# A nanobody against a CENP-V/GFA domain-containing protein

Our target is a CENP-V/GFA domain-containing protein from Aspergillus: MTDPSSTTTTTTTPPTNTTTTTTTTTNPQTPPQTPGSCLCGGITYEITGDPVTRLLCHCDNCRKASGSSFMANSFLNASQFKILTGAALIQSYLDSGTDSGGTISRNFCRVCGSPLFATHVLHKEFLAVMSGTMDGARAEAWRPENELFCRRRRRFLAPVEGTRVFVEGIE

Our starting binder is a nanobody of 116 residues: EVQLVESGGGLVQPGRSLTLSCAASGFAFDLYITGWYRQAPGKQRELVAAIYKENIVQADSVKGRFTISRDNAKNSIYLQMNSLRPEDTALYYCAAMLGIWYGSYWGQGTQVTVSS

The predicted pose of the binder on its target:
């Protein structure tokens, strides 16, 4: 005869929500990480450390590639950039009509269309991330160091304070 | 107006050293990512090493043997090439770029030949 009086102690205390937040100590030897994503979230990536430089480009190709009045780029060593999820969703457009005479692979999410990063066939050790796809506090603090093709800057825009300005770089 | 002038190439025996120099003029040198590329006959041009401020990138094939450096006061970059091998034989180009897509400038190249 089995005794069925195993008493289940029912705690009715719904845990209300004293979330104990454990503050994680950052190790100063660990380079900072910047997450990023496309609009639909299907592709995520991570940038390790600081960009090599940060740019605005006002040229026509950059405006068309971004669908904006300018393109904002974080220029990286390729080793700083890692796709975390969704690599199979990345689609490329080969743009061979560049003024530098090279071929640019422009990489975007095939689901949502977000432009994410670009690479150059001759400079494979580098890439540019479209800074508008970066997330988090380091994305919020982002500002350019340099502005390119400033003769083409749209008239409603003032130069960004503190940048070095390049008039040329295209015909 | 923009000029990049390479020098220091030549014929050397395997295991020896060379220093390449590139003198730049006509642009704000310290704002550019500058570096060395090489092209062997029948091959694509490839990065050897590049430098911007404290950031250095170099090809795996030259790690431990080649060192890039920059002197902003002289608008110059250098490539110290140690332990040279026959596969390092190529035309070596100095390059400067603002972003990988635009503003790339190239020198005429300096030949490095490594053979017995």
């Amino acid at each position: 005869m089995t005794d069925p009086s195993s008493t289940t102690t029912t705690t009715t205390t719904p845990p209300t929500n004293t979330t104990t937040t454990t503050t994680t100590t950052t190790n100063p030897q660990t380079p900072p990480q910047t997450p990023g994503s496309c609009l639909c979230g299907g592709i995520t990536y991570e940038i390790t450390g600081d960009p090599v430089t940060r740019l605005l480009c006002h040229c026509d190709n950059c405006r068309k590639a971004s669908g904006s009045s300018f393109m904002a780029n974080s220029f990286l060593n390729a080793s700083q950039f890692k796709i975390l999820t969704g690599a199979a969703l990345i689609q490329s457009y080969l743009d061979s009509g560049t003024d530098s005479g090279g071929t640019i692979s422009r990489n975007f999410c095939r689901v949502c269309g977000s432009p994410l990063f670009a690479t150059h066939v001759l400079h494979k050790e580098f890439l540019a991330v479209m800074s508008g796809t970066m997330d988090g506090a380091r994305a919020e603090a982002w500002r350019p160091e340099n502005e390119l093709f400033c003769r083409r800057r749209r008239r409603f825009l003032a130069p960004v304070e503190g940048t070095r300005v390049f008039v040329e770089g295209i015909e | 107006e923009v000029q990049l002038v390479e020098s220091g190439g030549g014929l050397v025996q395997p295991g020896r050293s060379l220093t390449l120099s590139c003198a730049a003029s006509g642009f704000a040198f310290d704002l550019y990512i500058t570096g060395w590329y090489r092209q062997a006959p029948g091959k694509q041009r490839e990065l050897v090493a590049a430098i911007y401020k404290e950031n250095i990138v170099q090809a795996d094939s030259v790690k431990g043997r080649f060192t890039i450096s920059r002197d902003n006061a002289k608008n110059s970059i250098y490539l110290q090439m140690n332990s040279l091998r026959p596969e390092d034989t190529a035309l070596y180009y100095c390059a400067a770029m603002l972003g990988i897509w635009y503003g790339s400038y190239w020198g005429q190249g300096t030949q490095v030949t490594v053979s017995s």

Let's walk around the site. The target's strands offer hydrophobic side chains, including Val52, Leu55, Phe75 and Phe166, along with the charged Arg164. Its loops add His123, Phe126, Glu145 and Ile170, and a helix supplies Cys62. Numbering runs sequentially along each chain, without an antibody scheme.

Every structure here, and every gain, loss or tie in binding, is computed rather than measured. Each trial makes one or two swaps in the current lead, the best design so far.

## CDR1, CDR3 and the target's strands

Here is the call for trial 1, L31N/I33V: predicted binding is flat. In CDR1, Leu31 touches the target's Arg164 and Phe166, while Asn31 keeps only Arg164. Shortening the binder's Ile33 to valine preserves contact with target Phe75 and trades Val52 for Phe126. These small exchanges may cancel, and we keep the starting design.

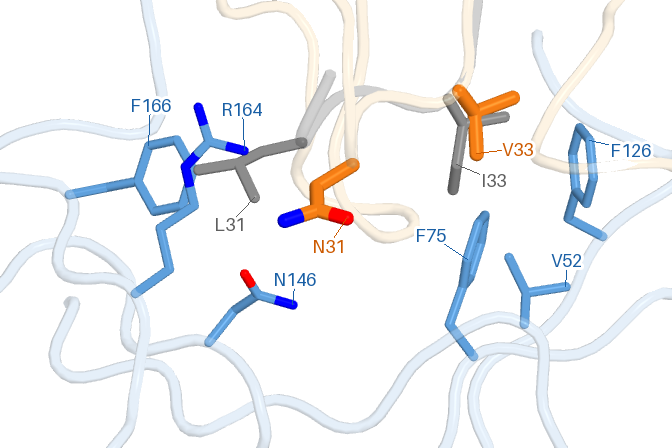
L31N/I33V, with old side chains in gray, new ones in orange, and target residues, including Val52, Phe75, Phe126 and Arg164, in blue. Dashes in these pictures mark polar contacts in a single prediction; a bond that most other predictions lack is treated as absent in the text.

In trial 2, the predicted effect of I100F/Y102G on affinity is strongly beneficial. In CDR3, Ile100 already meets the target's Phe75, His120 and Phe126. Phenylalanine keeps those, reaches Ala118, Thr119, Leu127 and Ala128, and hydrogen-bonds through its backbone to target Ser100. Gly102 gives up tyrosine's contacts with target Cys57, Cys59 and Phe149, but makes a backbone-to-backbone hydrogen bond with Ile170. The binder's Tyr32 also engages target Phe166 and Glu171.

Plausibly the ring fills a hydrophobic pocket while glycine lets the loop settle, though we can't divide the credit. Both swaps carry forward.

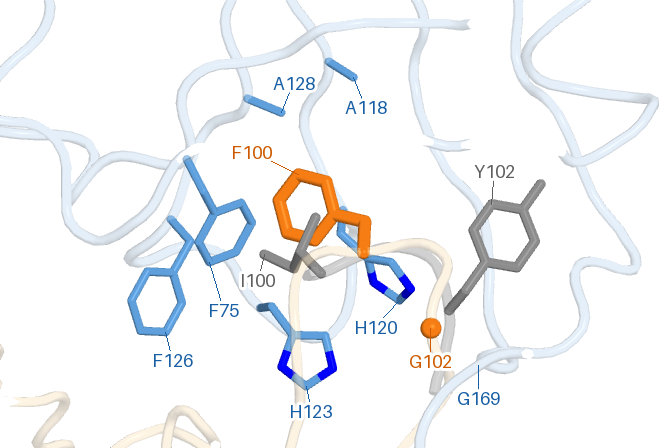
I100F/Y102G, with target residues including Phe75, Ala118, His120, Phe126 and Ala128.

Relative to the current lead, trial 3, Y52R/W101L, is expected to bind about the same. In CDR2, Arg52 keeps tyrosine's contacts with target Val52 and Thr53, and replaces a hydrogen bond to Asn146 with bonds to those residues and a salt bridge to Glu145. In CDR3, Trp101 spans the target's Cys62, Met71, Ile104, Arg106, Ala118 and Ala128, whereas leucine reaches only Cys62. A polar gain may offset lost packing. Neither swap is kept.

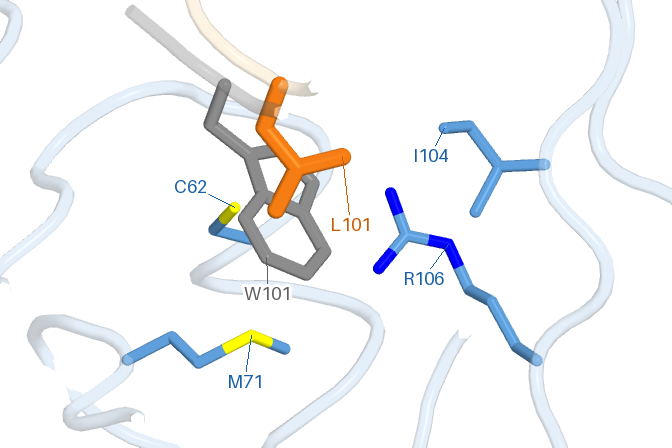
W101L, with the old binder laid onto the new pose, beside target Cys62, Met71, Ile104 and Arg106.

## Around the target's Arg164 and Phe166

Trial 4, L98D, makes the modelled interaction weaker than the current lead's. Leu98, in CDR3, rests against the target's Leu55, Asn146 and Phe166. Aspartate only grazes Gly169 and Ile170, the pose shifts, and the binder's Tyr32 loses its hold on target Phe166 and Glu171. A short, charged side chain probably suits this largely nonpolar patch poorly, so Leu98 stays.

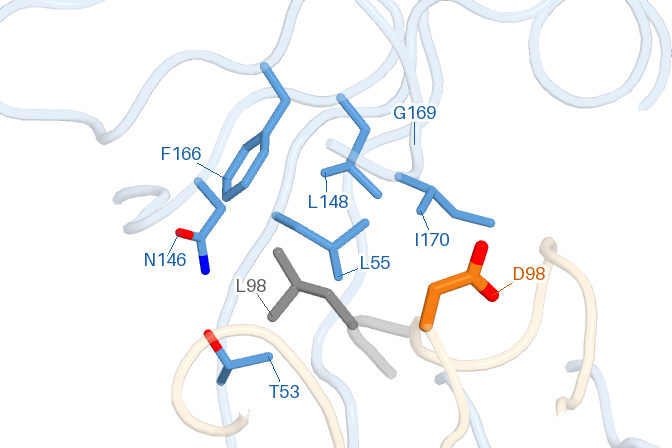
L98D among target residues including Leu55, Asn146, Phe166, Gly169 and Ile170.

When introduced in trial 5, Y32D is predicted to impair binding. In CDR1, Tyr32 lies against target Phe166 and Ile170 and hydrogen-bonds to the backbone of Glu171. Aspartate exchanges all that for a salt bridge with target Arg164, and again the binder moves. An added charge pair apparently can't repay the loss of a well-seated ring. We keep Tyr32.

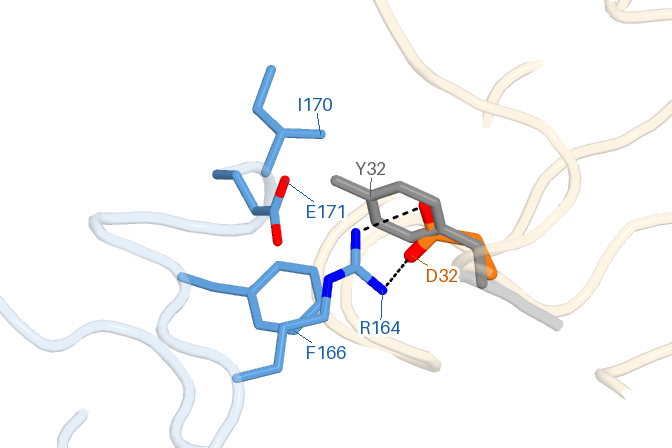
Y32D beside target Arg164, Phe166, Ile170 and Glu171.

Taken on its own, L31A, our sixth trial, appears to favor binding in the prediction. Alanine touches target Arg164 just as leucine does, and over in CDR3 the binder's Met97 gains contact with target Phe126. Leucine's bulk seems dispensable, but the contacts don't clearly explain the gain. Ala31 joins the current lead.

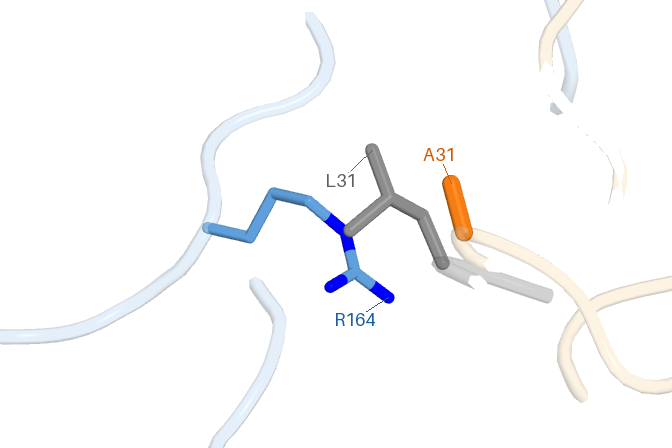
L31A next to target Arg164.

## Around the target's His123, Asn146 and Ile170

Here is the call for trial 7, M97N: computed binding is sharply down. The binder's Met97 nestles against the rings of target Phe75, His123 and Phe126. Asparagine, shorter and polar, merely brushes His123 and Ile170, and hydrogen bonds to target Lys124 and Asn146 disappear elsewhere. This single swap suggests that those rings want a flexible hydrophobic partner. Met97 remains.

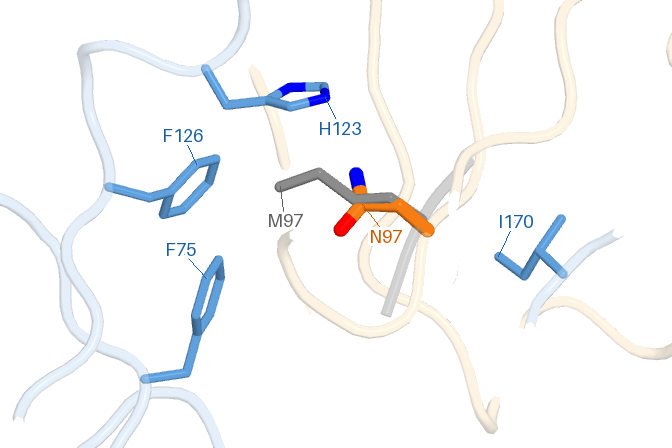
M97N with target Phe75, His123, Phe126 and Ile170.

For trial 8, Y32I/S104M, the expected effect on affinity is strongly detrimental. Ile32 still reaches target Ile170, but loses Phe166 and the hydrogen bond to Glu171. In CDR3, Met104 settles against target His123, which serine hardly reaches. Losing the tyrosine is a plausible cause, given Y32D, though methionine may contribute. We take neither swap.

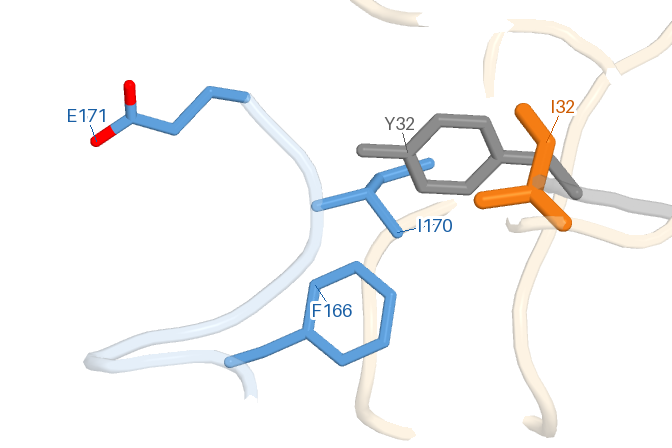
Y32I facing target Phe166, Ile170 and Glu171.

Relative to the current lead, trial 9, Y52A/L98Y, is predicted to bind far worse. Ala52 keeps target Val52 but loses Thr53 and the hydrogen bond to Asn146. Tyr98 makes its own bond to target Asn146 and adds Leu148 and Ile170, while leaving Leu55. The cost could come from emptied space at binder position 52, extra bulk at 98, or both. The lead is unchanged.

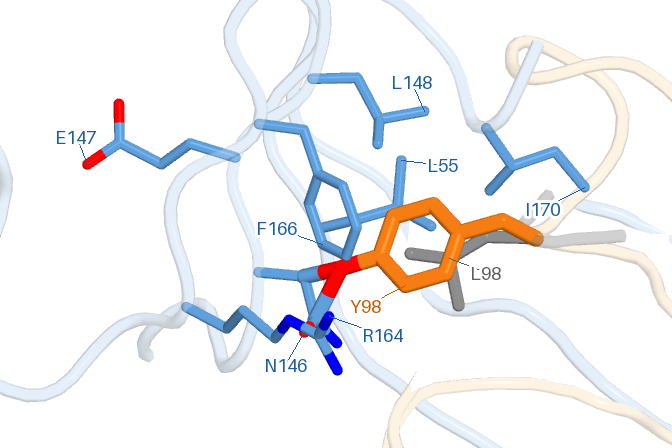
L98Y with target residues including Leu55, Asn146, Leu148, Phe166 and Ile170.

## CDR3 beside the target's cysteines

Trial 10, Y32M/W101K, makes the computed interaction weaker. Of tyrosine's target partners, Met32 retains only Ile170. Lys101 still meets target Cys57 and Cys62, but gives up the rest of tryptophan's broad footprint and brings a positive charge near Arg106. Repulsion and lost packing may both matter, and we drop the pair.

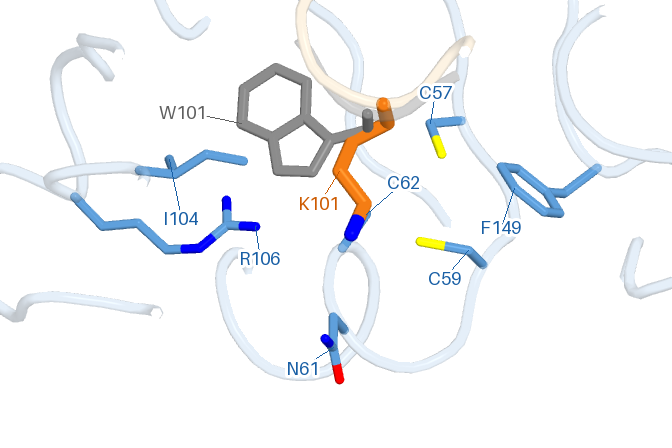
W101K near target residues including Cys57, Cys62, Ile104 and Arg106.

When introduced in trial 11, N55F/W101I has essentially no predicted effect on binding. In CDR2, Asn55 only skims target Pro51 and Val52, while phenylalanine leans on Val52. Ile101 covers less of the target than tryptophan, but keeps Cys57 and Cys62, adds Phe149 and makes a backbone hydrogen bond to Ser100. A smaller hydrophobic residue seems tolerable, at least in this pairing. The current lead stands.

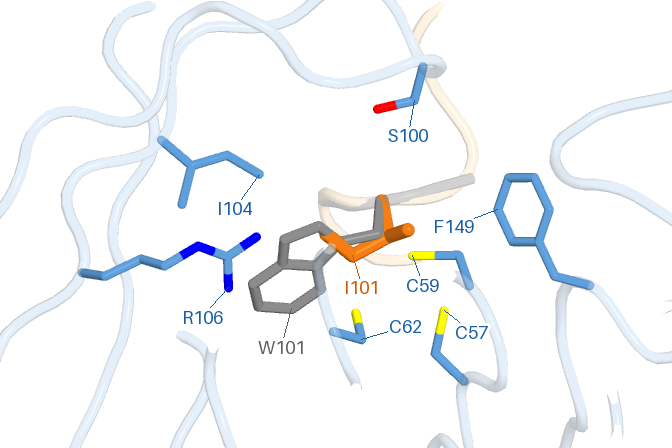
W101I with target residues including Cys57, Cys62, Ser100 and Phe149.

Taken as a pair, F100Y/W101F in trial 12 appears to disfavor modelled binding. Tyr100 keeps nearly all of phenylalanine's contacts and adds hydrogen bonds to the target backbone at His123, Phe126 and Leu127. Phe101 keeps tryptophan's partners and adds target Asn73. These contacts don't explain the decline, although stripping water from a hydroxyl can cost more than its new bonds return. Neither swap carries forward.

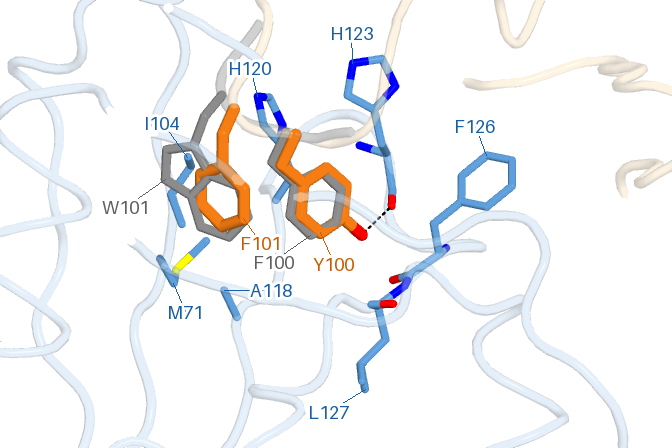
F100Y/W101F among target residues including Met71, Ile104, His123, Phe126 and Leu127.

## The binder's loops across the target's strands

Here is the call for trial 13, V57K/L98W: predicted binding is down by a wide margin. In CDR2, Val57 touches target Asn77 and Phe126, whereas lysine meets Glu125 instead. Trp98 leaves leucine's patch for target Leu148, Phe149, Gly169 and Ile170, and the binder's Gly102 loses its backbone bond. The large ring may displace CDR3, though we can't separate its effect from lysine's. We discard both.

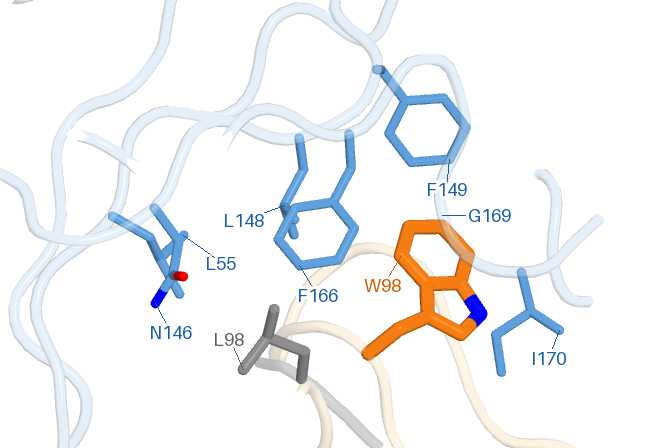
L98W with target residues including Leu55, Leu148, Phe149, Phe166 and Ile170.

In trial 14, the computed effect of I33M/F100L on affinity is detrimental. In CDR1, Met33 keeps target Val52 but trades Phe75 for Phe126. Leu100 stays in the pocket yet no longer reaches target Ile104, His120, His123 or Phe126. Leucine may underfill this space, with the methionine's share unknown. Ile33 and Phe100 stay.

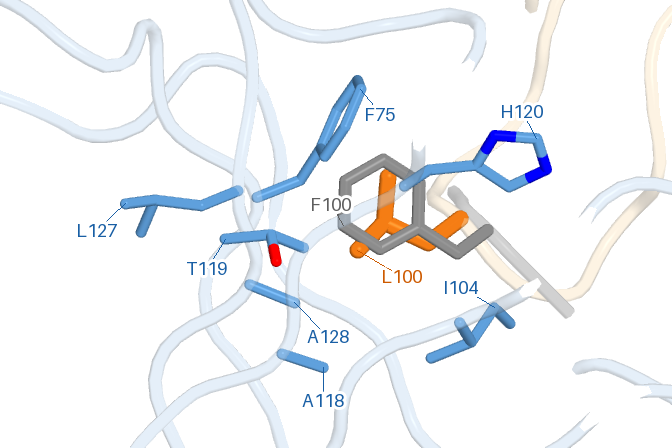
F100L among target residues including Phe75, Ile104, Ala118, His120 and Ala128.

Relative to the current lead, trial 15, Y52K/Y105W, is expected to bind better. Lys52 preserves contact with target Val52 and Thr53 and exchanges the Asn146 hydrogen bond for a salt bridge to Glu145. In CDR3, Trp105 loses tyrosine's bond to the backbone of target Ile170 but lies against both Ile170 and Glu171. The binder's Asp30 also pairs with target Arg164, and its Asn55 bonds to the backbone of target Pro51. Matched charges and a broader ring may both help, and both swaps are kept.

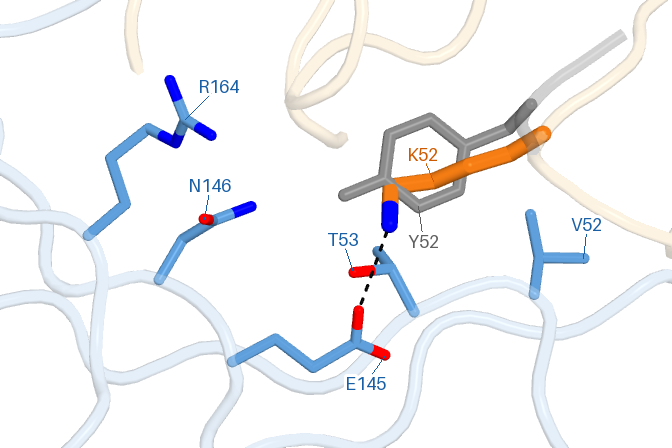
Y52K beside target Val52, Thr53, Glu145, Asn146 and Arg164.

## The whole interface

The best design overall carries L31A/Y52K/I100F/Y102G/Y105W and is predicted to bind far better than the start, with a confidently modelled interface.

Here is its sequence: EVQLVESGGGLVQPGRSLTLSCAASGFAFDAYITGWYRQAPGKQRELVAAIKKENIVQADSVKGRFTISRDNAKNSIYLQMNSLRPEDTALYYCAAMLGFWGGSWWGQGTQVTVSS

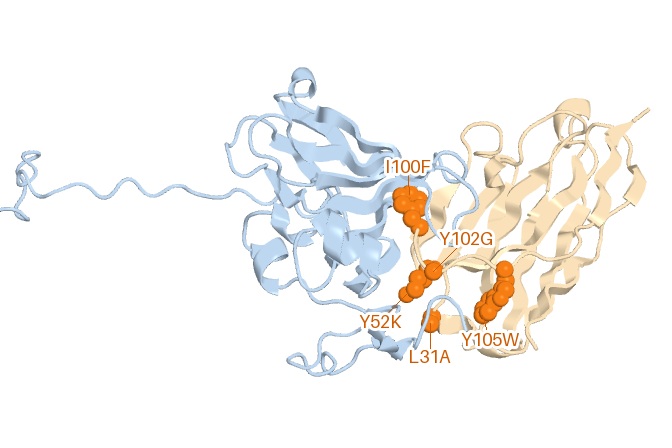
The final complex, with the target in pale blue, the binder in pale orange, and side chains that differ from the start as orange spheres.

So what does this target want? The predictions favor a hydrophobic CDR3, with Met97 against the target's Phe75 and Phe126, Leu98 beside its Phe166, and Phe100 filling the pocket around its Ala118 and His120. Phe100 comes paired with Gly102, whose backbone bonds to target Ile170. Binder position 101 looks more forgiving, since leucine and isoleucine each appear in pairs that tie.

Around that core, the predictions favor a small Ala31 and an aromatic Tyr32 in CDR1. They also favor the combination of Lys52, facing target Glu145, and Trp105, covering the end of the target chain.

They argue against short polar or charged replacements at binder positions 32, 97 and 98. Less certainly, because the evidence comes from paired swaps, they discourage large rings at 98, leucine or tyrosine at 100, and a positive charge at 101. In these models, a new hydrogen bond or salt bridge is most promising when the hydrophobic fit around it survives.